Student: The target is a DUF3263 domain-containing protein: MTPSDGQARRVITERHQAMLEFERNFWTFDEPKESLIRARFQCSADEYYAELNDLLESPEAMEHDPLVVRRLQRQRLRRRRERLDTGTDAQGGTQR

The starting minibinder has 63 residues: SEELERQIEKSVKFFVKDWKEEYPDLSEDEITPDVMEEVLYVHPKEEIDKEALEALIRRVIRQ

The predicted pose of the binder on its target:
Amino acid sequence: MTPSDGQARRVITERHQAMLEFERNFWTFDEPKESLIRARFQCSADEYYAELNDLLESPEAMEHDPLVVRRLQRQRLRRRRERLDTGTDAQGGTQR
Amino acid sequence: SEELERQIEKSVKFFVKDWKEEYPDLSEDEITPDVMEEVLYVHPKEEIDKEALEALIRRVIRQ
């Protein structure tokens, strides 16, 4: 029945890989980030950032693209510090 | 090409801002190598003049 106590190697999904690749260079495109998110990921910016924040906790994401993940983690921590200091809303990477 | 140069300048501005906001006390010499690494990761290394890129990074830091 279940053969597997086997540990499958955890791999990043195609969607999550695409999210990291987008974060690698989104500023090089002329379109607004939120418009690109809707077109590429078929979700709202809020949904995208919630999914991205979960992805940043994944060891598989760090293994796949450590430079992007470290940058995103650094930016997230900075926004949390700013929220604690000023009470500013800490939604995603974008202002409200 | 002119488009690549424009994209590289966008990347330099993005990363200099990011590093200055994260590490406001770091000097130009401390920030420049890390920004260089970030830009070279985003753009094709074979098409980038590293001396010109370093000069651009330092110019943007000073602004």

What does the site look like?

Tutor: Target F26, W27 and L67 offer nonpolar surface, D30 and D65 carry negative charge, and R71, R74, R78 and R81 form a positive helical stretch. The binder's first helix sets F14 and F15 against target W27, and D18, E21 and E22 against the arginines. Its second helix contributes E38, Y41 and V42. All structures and outcomes here are model predictions, untested by experiment.

Student: What happens with binder edits F to D at position 14, W to Y at 19 and P to R at 33?

Tutor: Predicted affinity is lower than the start's, with no reliable pose. Losing F14's packing against target F26, W27 and R71 is a plausible cause, but the edits cannot be separated.

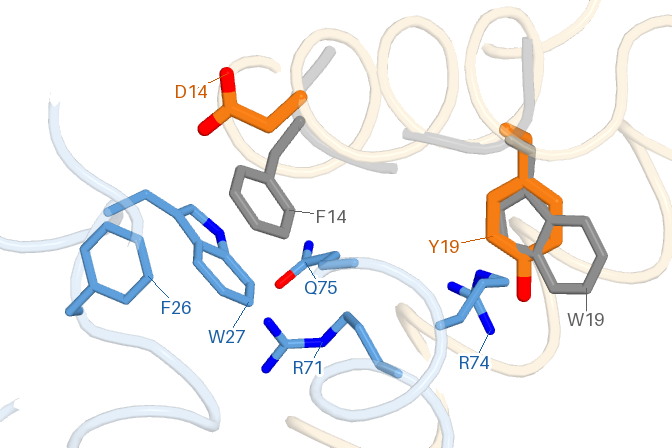
F to D at 14 and W to Y at 19 are overlaid on the earlier pose near target W27 and R74, with old side chains gray, new ones orange and target residues blue. Each close-up shows one of several predicted models, with close polar atoms joined by dashes; only those that persist from model to model count as bonds in the text.

Student: And K to H at position 10?

Tutor: It greatly underperforms the start in silico. This first-helix lysine touches target T28 and pairs with D30. Mostly neutral histidine probably cannot sustain that salt bridge, and its placement is uncertain.

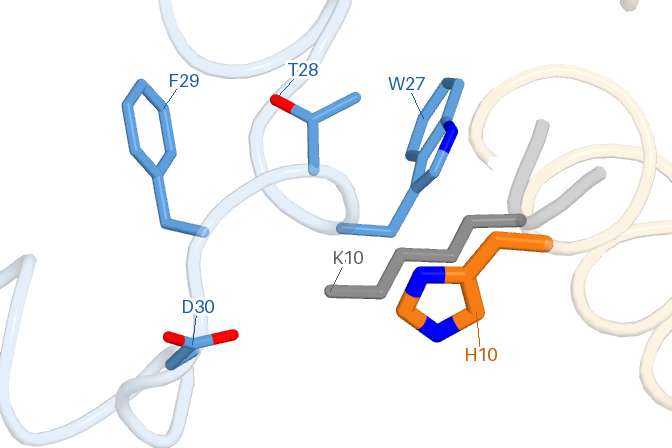
K to H at 10 appears beside target T28 and D30.

Student: What about K to E at position 10, E to K at 21 and E to R at 22?

Tutor: Predicted affinity is far lower, and no dependable pose emerges. Each edit reverses a charge paired with target D30, R78 or R81, so repulsion is likely.

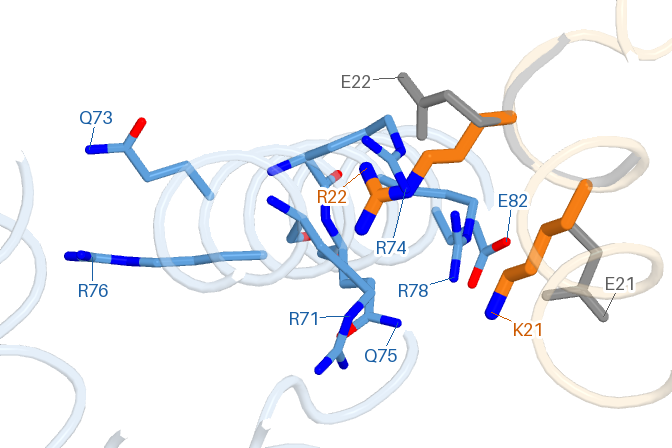
E to K at 21 and E to R at 22 are overlaid on the earlier pose near target R74 and R78.

Student: How does Y to H at position 41 fare?

Tutor: It greatly outperforms the start in silico and becomes the running best. Histidine keeps tyrosine's backbone hydrogen bond to target R24, hydrogen bond to D65 and packing against D65 and L67, and adds packing against R24. Binder E37 now reaches target L67, and binder V42 meets target N25. The smaller ring may let the second helix settle closer.

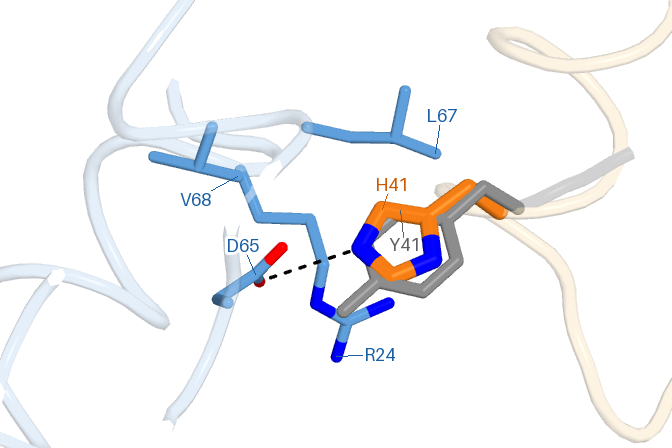
Y to H at 41 is shown with target R24, D65 and L67.

Student: What about F to D at position 14, Y to E at 23 and E to L at 37?

Tutor: Predicted affinity falls far below the running best's, with no clear pose. The edits remove F14's ring, alter a loop residue grazing target R74 and replace a contact with target L67. Any could contribute.

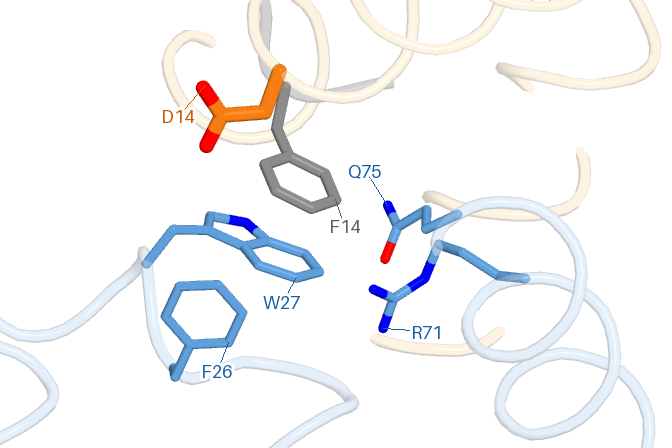
F to D at 14 is overlaid on the earlier pose near target F26, W27 and R71.

Student: And E to L at position 37 alone?

Tutor: That design underperforms badly in silico and cannot be placed reliably. Leucine would seem a natural partner for target L67, which the glutamate touches, so the contacts don't explain this.

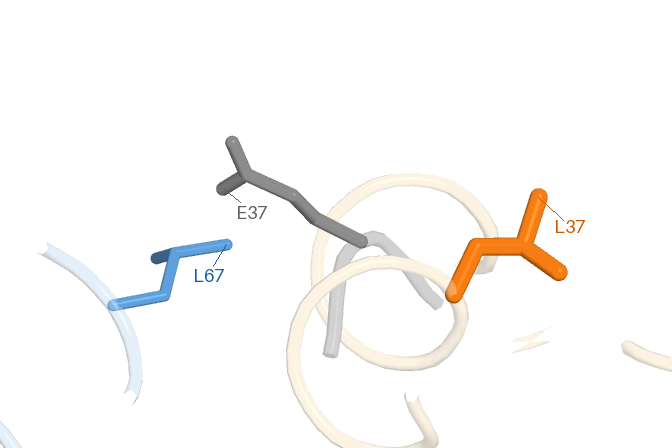
E to L at 37 is overlaid on the earlier pose beside target L67.

Student: What follows from E to Q at position 22, E to Y at 38 and H to K at 41?

Tutor: Much lower predicted affinity, and an uncertain pose. The acids pairing with target R78 and R74 disappear, along with the ring against target R24, D65 and L67. Their separate costs are unknown.

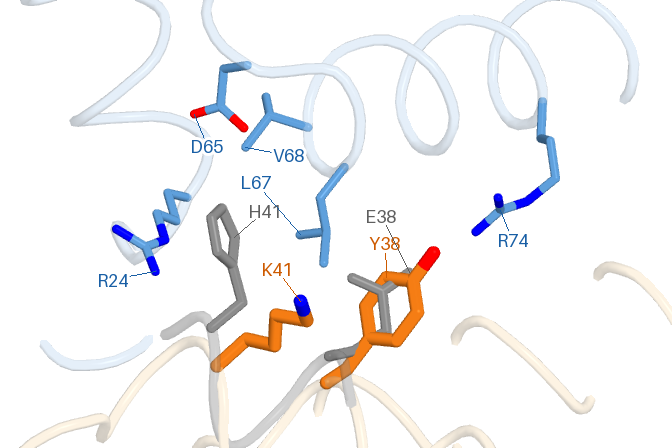
H to K at 41 and E to Y at 38 appear with target R24, D65 and R74.

Student: How about W to Y at position 19, Y to E at 23 and V to A at 42?

Tutor: It underperforms by a wide margin in silico. Position 19 still grazes target R74, while 23 loses that contact. Alanine at 42 makes a backbone hydrogen bond to target N25 instead of R24 and loses valine's packing against N25 and W27, which may contribute.

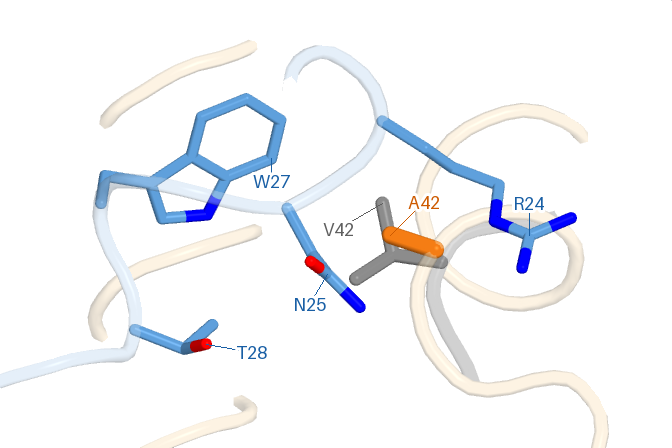
V to A at 42 is shown with target R24, N25 and W27.

Student: And E to D at position 22?

Tutor: Predicted affinity is higher, so D22 joins H41 in the running best. Glutamate packs against target R74 and forms a salt bridge with R78, whereas aspartate does both with each. Binder D18 also gains a backbone hydrogen bond to target R78. The shorter acid seems to position its charge better.

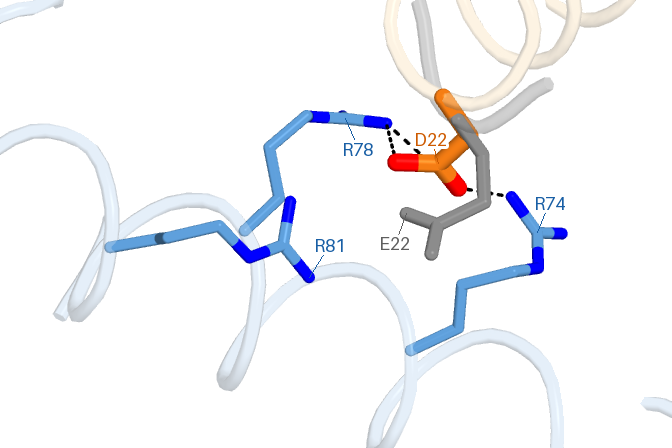
E to D at 22 appears beside target R74, R78 and R81.

Student: With D22 present, what does E to L at position 37 do?

Tutor: Predicted affinity is again far lower, without a trustworthy pose. Glutamate remains preferred beside target L67, for unclear reasons.

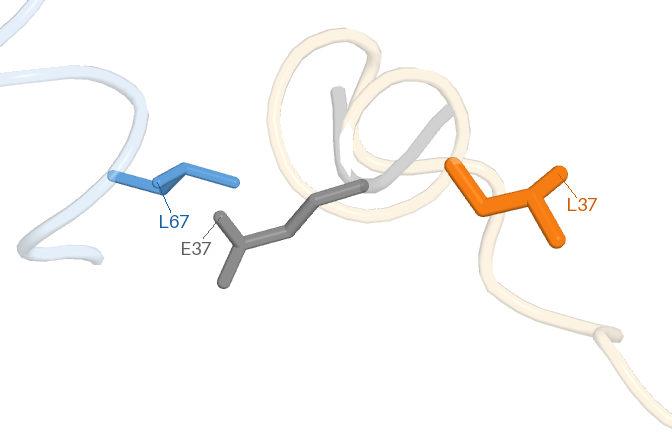
E to L at 37 is superimposed on the earlier pose near target L67.

Student: What about D to H at position 18?

Tutor: The design strongly underperforms in silico. Aspartate forms salt bridges with target R74 and R78 and a hydrogen bond with Q75. Histidine only brushes Q75 and R78, suggesting that negative charge anchors this network.

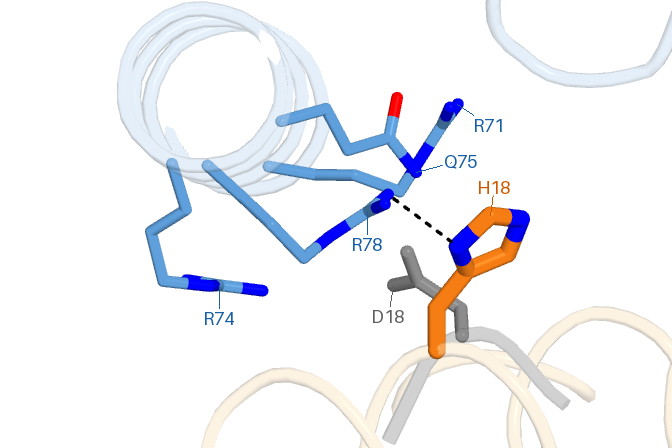
D to H at 18 is shown with target R74, Q75 and R78.

Student: And V to F at position 42?

Tutor: Predicted affinity is much lower. Valine fits against target N25 and W27, where a phenyl ring may be too bulky, though there is no reliable pose to confirm crowding.

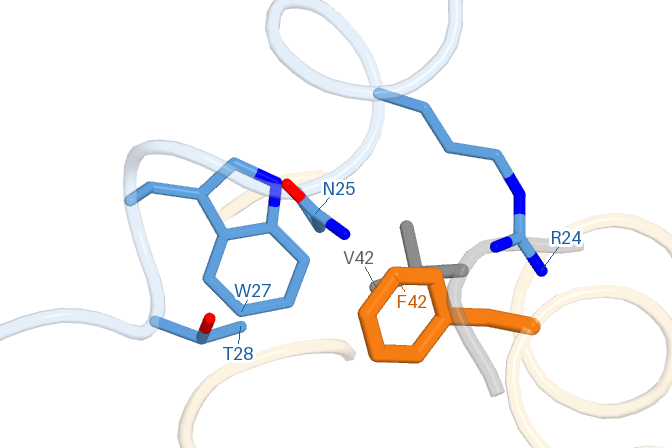
V to F at 42 appears beside target N25 and W27.

Student: How do F to E at position 14, D to E at 18 and E to D at 21 fare?

Tutor: Together they underperform severely in silico, leaving the pose unresolved. Two acids facing target R78 change length, and a charge replaces the ring against target F26 and W27. Every design with an acid at 14 fares worse, but none isolates that edit.

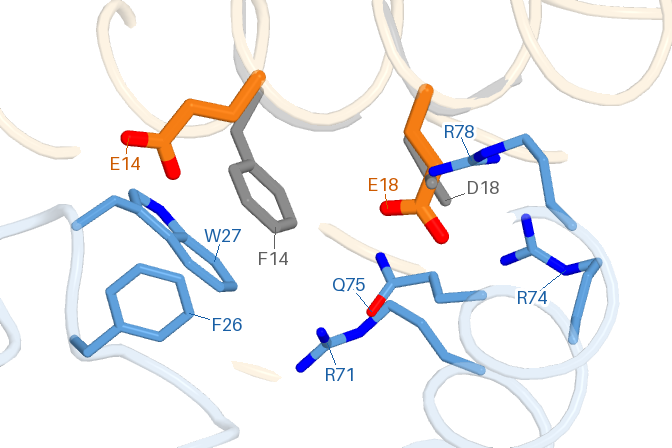
F to E at 14 and D to E at 18 are overlaid on the earlier pose near target W27 and R78.

Student: What about E to R at position 9, D to L at 34 and E to Q at 38?

Tutor: This design outperforms the running best in silico, and all three edits carry forward. Positions 9 and 34 have no stable target contact before or after. Q38 gives up the salt bridge to target R74, only grazing R71 and R74, while binder W19 replaces Y23 in packing against R74. These contacts don't explain the gain or single out an edit.

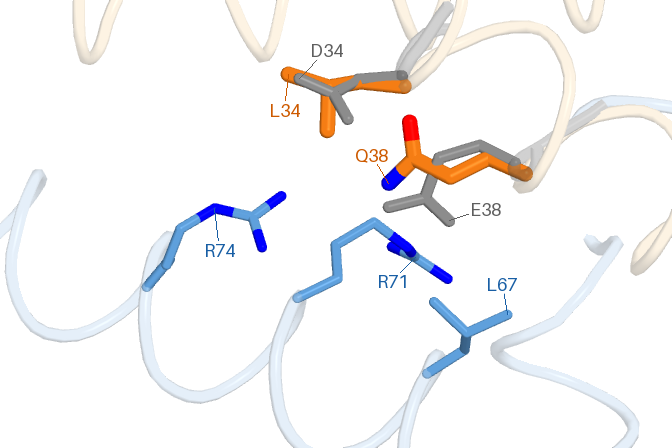
E to Q at 38 and D to L at 34 appear with target L67, R71 and R74.

Student: And S to A at position 11?

Tutor: Predicted affinity is far lower. Alanine still touches target W27 but lacks the hydroxyl to hydrogen-bond with it. Binder K10 loses its salt bridge to target D30, and packing against target F26 and R78 diminishes, so serine may align the first helix.

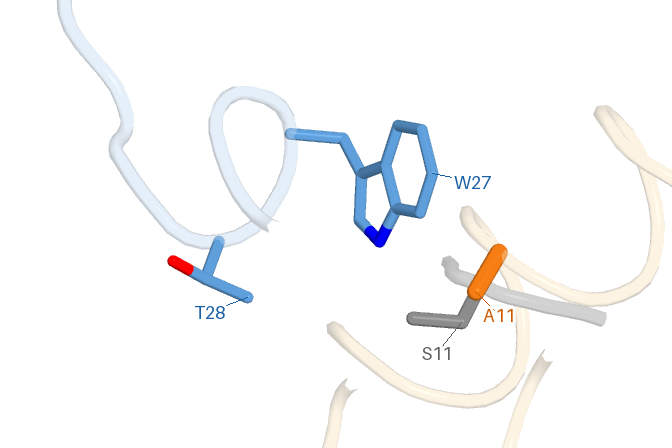
S to A at 11 is shown beside target W27 and T28.

Student: What does F to W at position 15 do?

Tutor: It underperforms heavily in silico, with no convincing pose. Phenylalanine lies against target W27 and R71, where the larger indole may not fit.

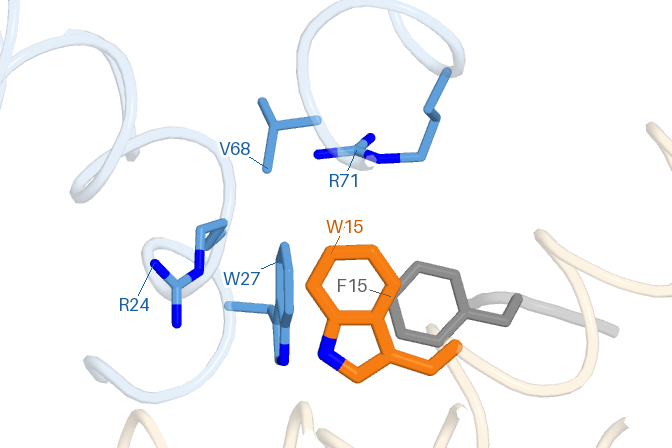
F to W at 15 appears with target W27, V68 and R71.

Student: And F to W at position 15 with W to K at 19 and E to D at 21?

Tutor: Predicted affinity is far below the running best's, and placement is uncertain. Tryptophan at 15 could suffice to explain it, though lysine near target R74 and a shorter acid near target R78 may contribute.

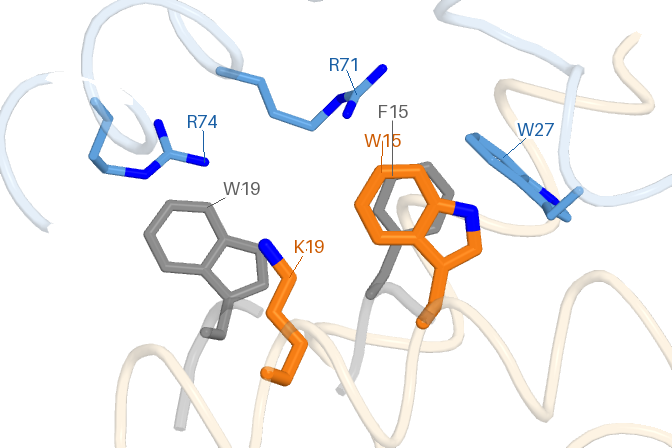
F to W at 15 and W to K at 19 are shown with target W27, R71 and R74.

Student: How about S to N at position 11?

Tutor: It greatly underperforms in silico. Asparagine hydrogen-bonds to target W27 but no longer packs against it. Binder K10 also loses its W27 contacts, and binder Q7 leaves target T28. Alongside alanine's result, this suggests that both small size and hydrogen bonding matter.

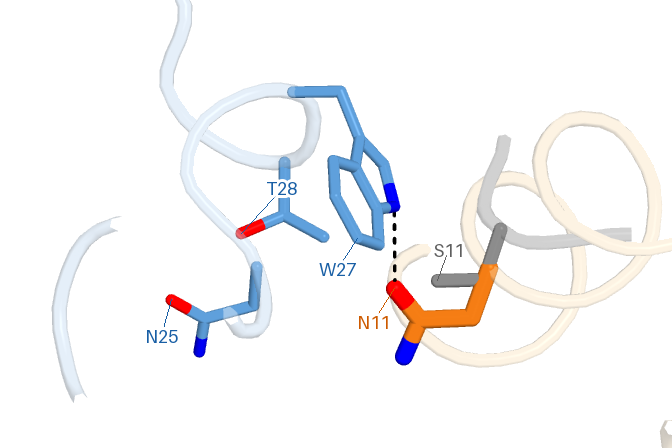
S to N at 11 appears beside target N25, W27 and T28.

Student: Which design is best overall?

Tutor: The one carrying R9, D22, L34, Q38 and H41, with predicted affinity far higher than the start's: SEELERQIRKSVKFFVKDWKEDYPDLSEDEITPLVMEQVLHVHPKEEIDKEALEALIRRVIRQ

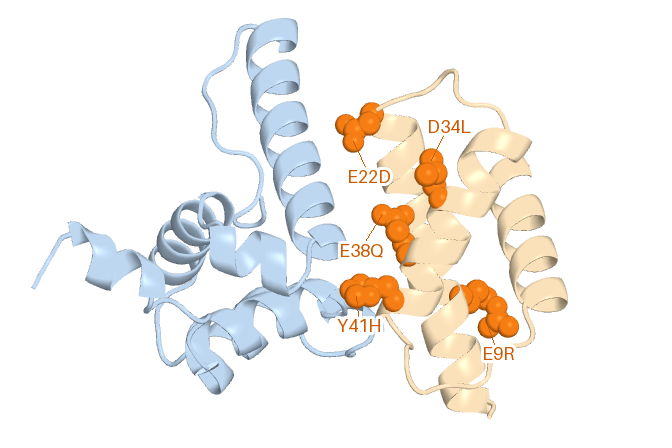
The final complex shows the target in pale blue, the binder in pale orange and side chains differing from the start as orange spheres.

Student: What does this target want from a binder?

Tutor: Around target W27, the predictions favor a small hydrogen-bonding serine at binder position 11, phenylalanines at 14 and 15, and valine at 42. They favor lysine at 10 opposite target D30, and acids at 18, 21 and 22 facing the arginines, with aspartate preferred at 22. On the second helix, they favor histidine at 41 against target R24, D65 and L67, and glutamate at 37, while the salt bridge from 38 appears dispensable in the final design.

They disfavor extra bulk at 15 or 42, alanine or asparagine at 11, leucine at 37, and removing or reversing the first helix's paired charges.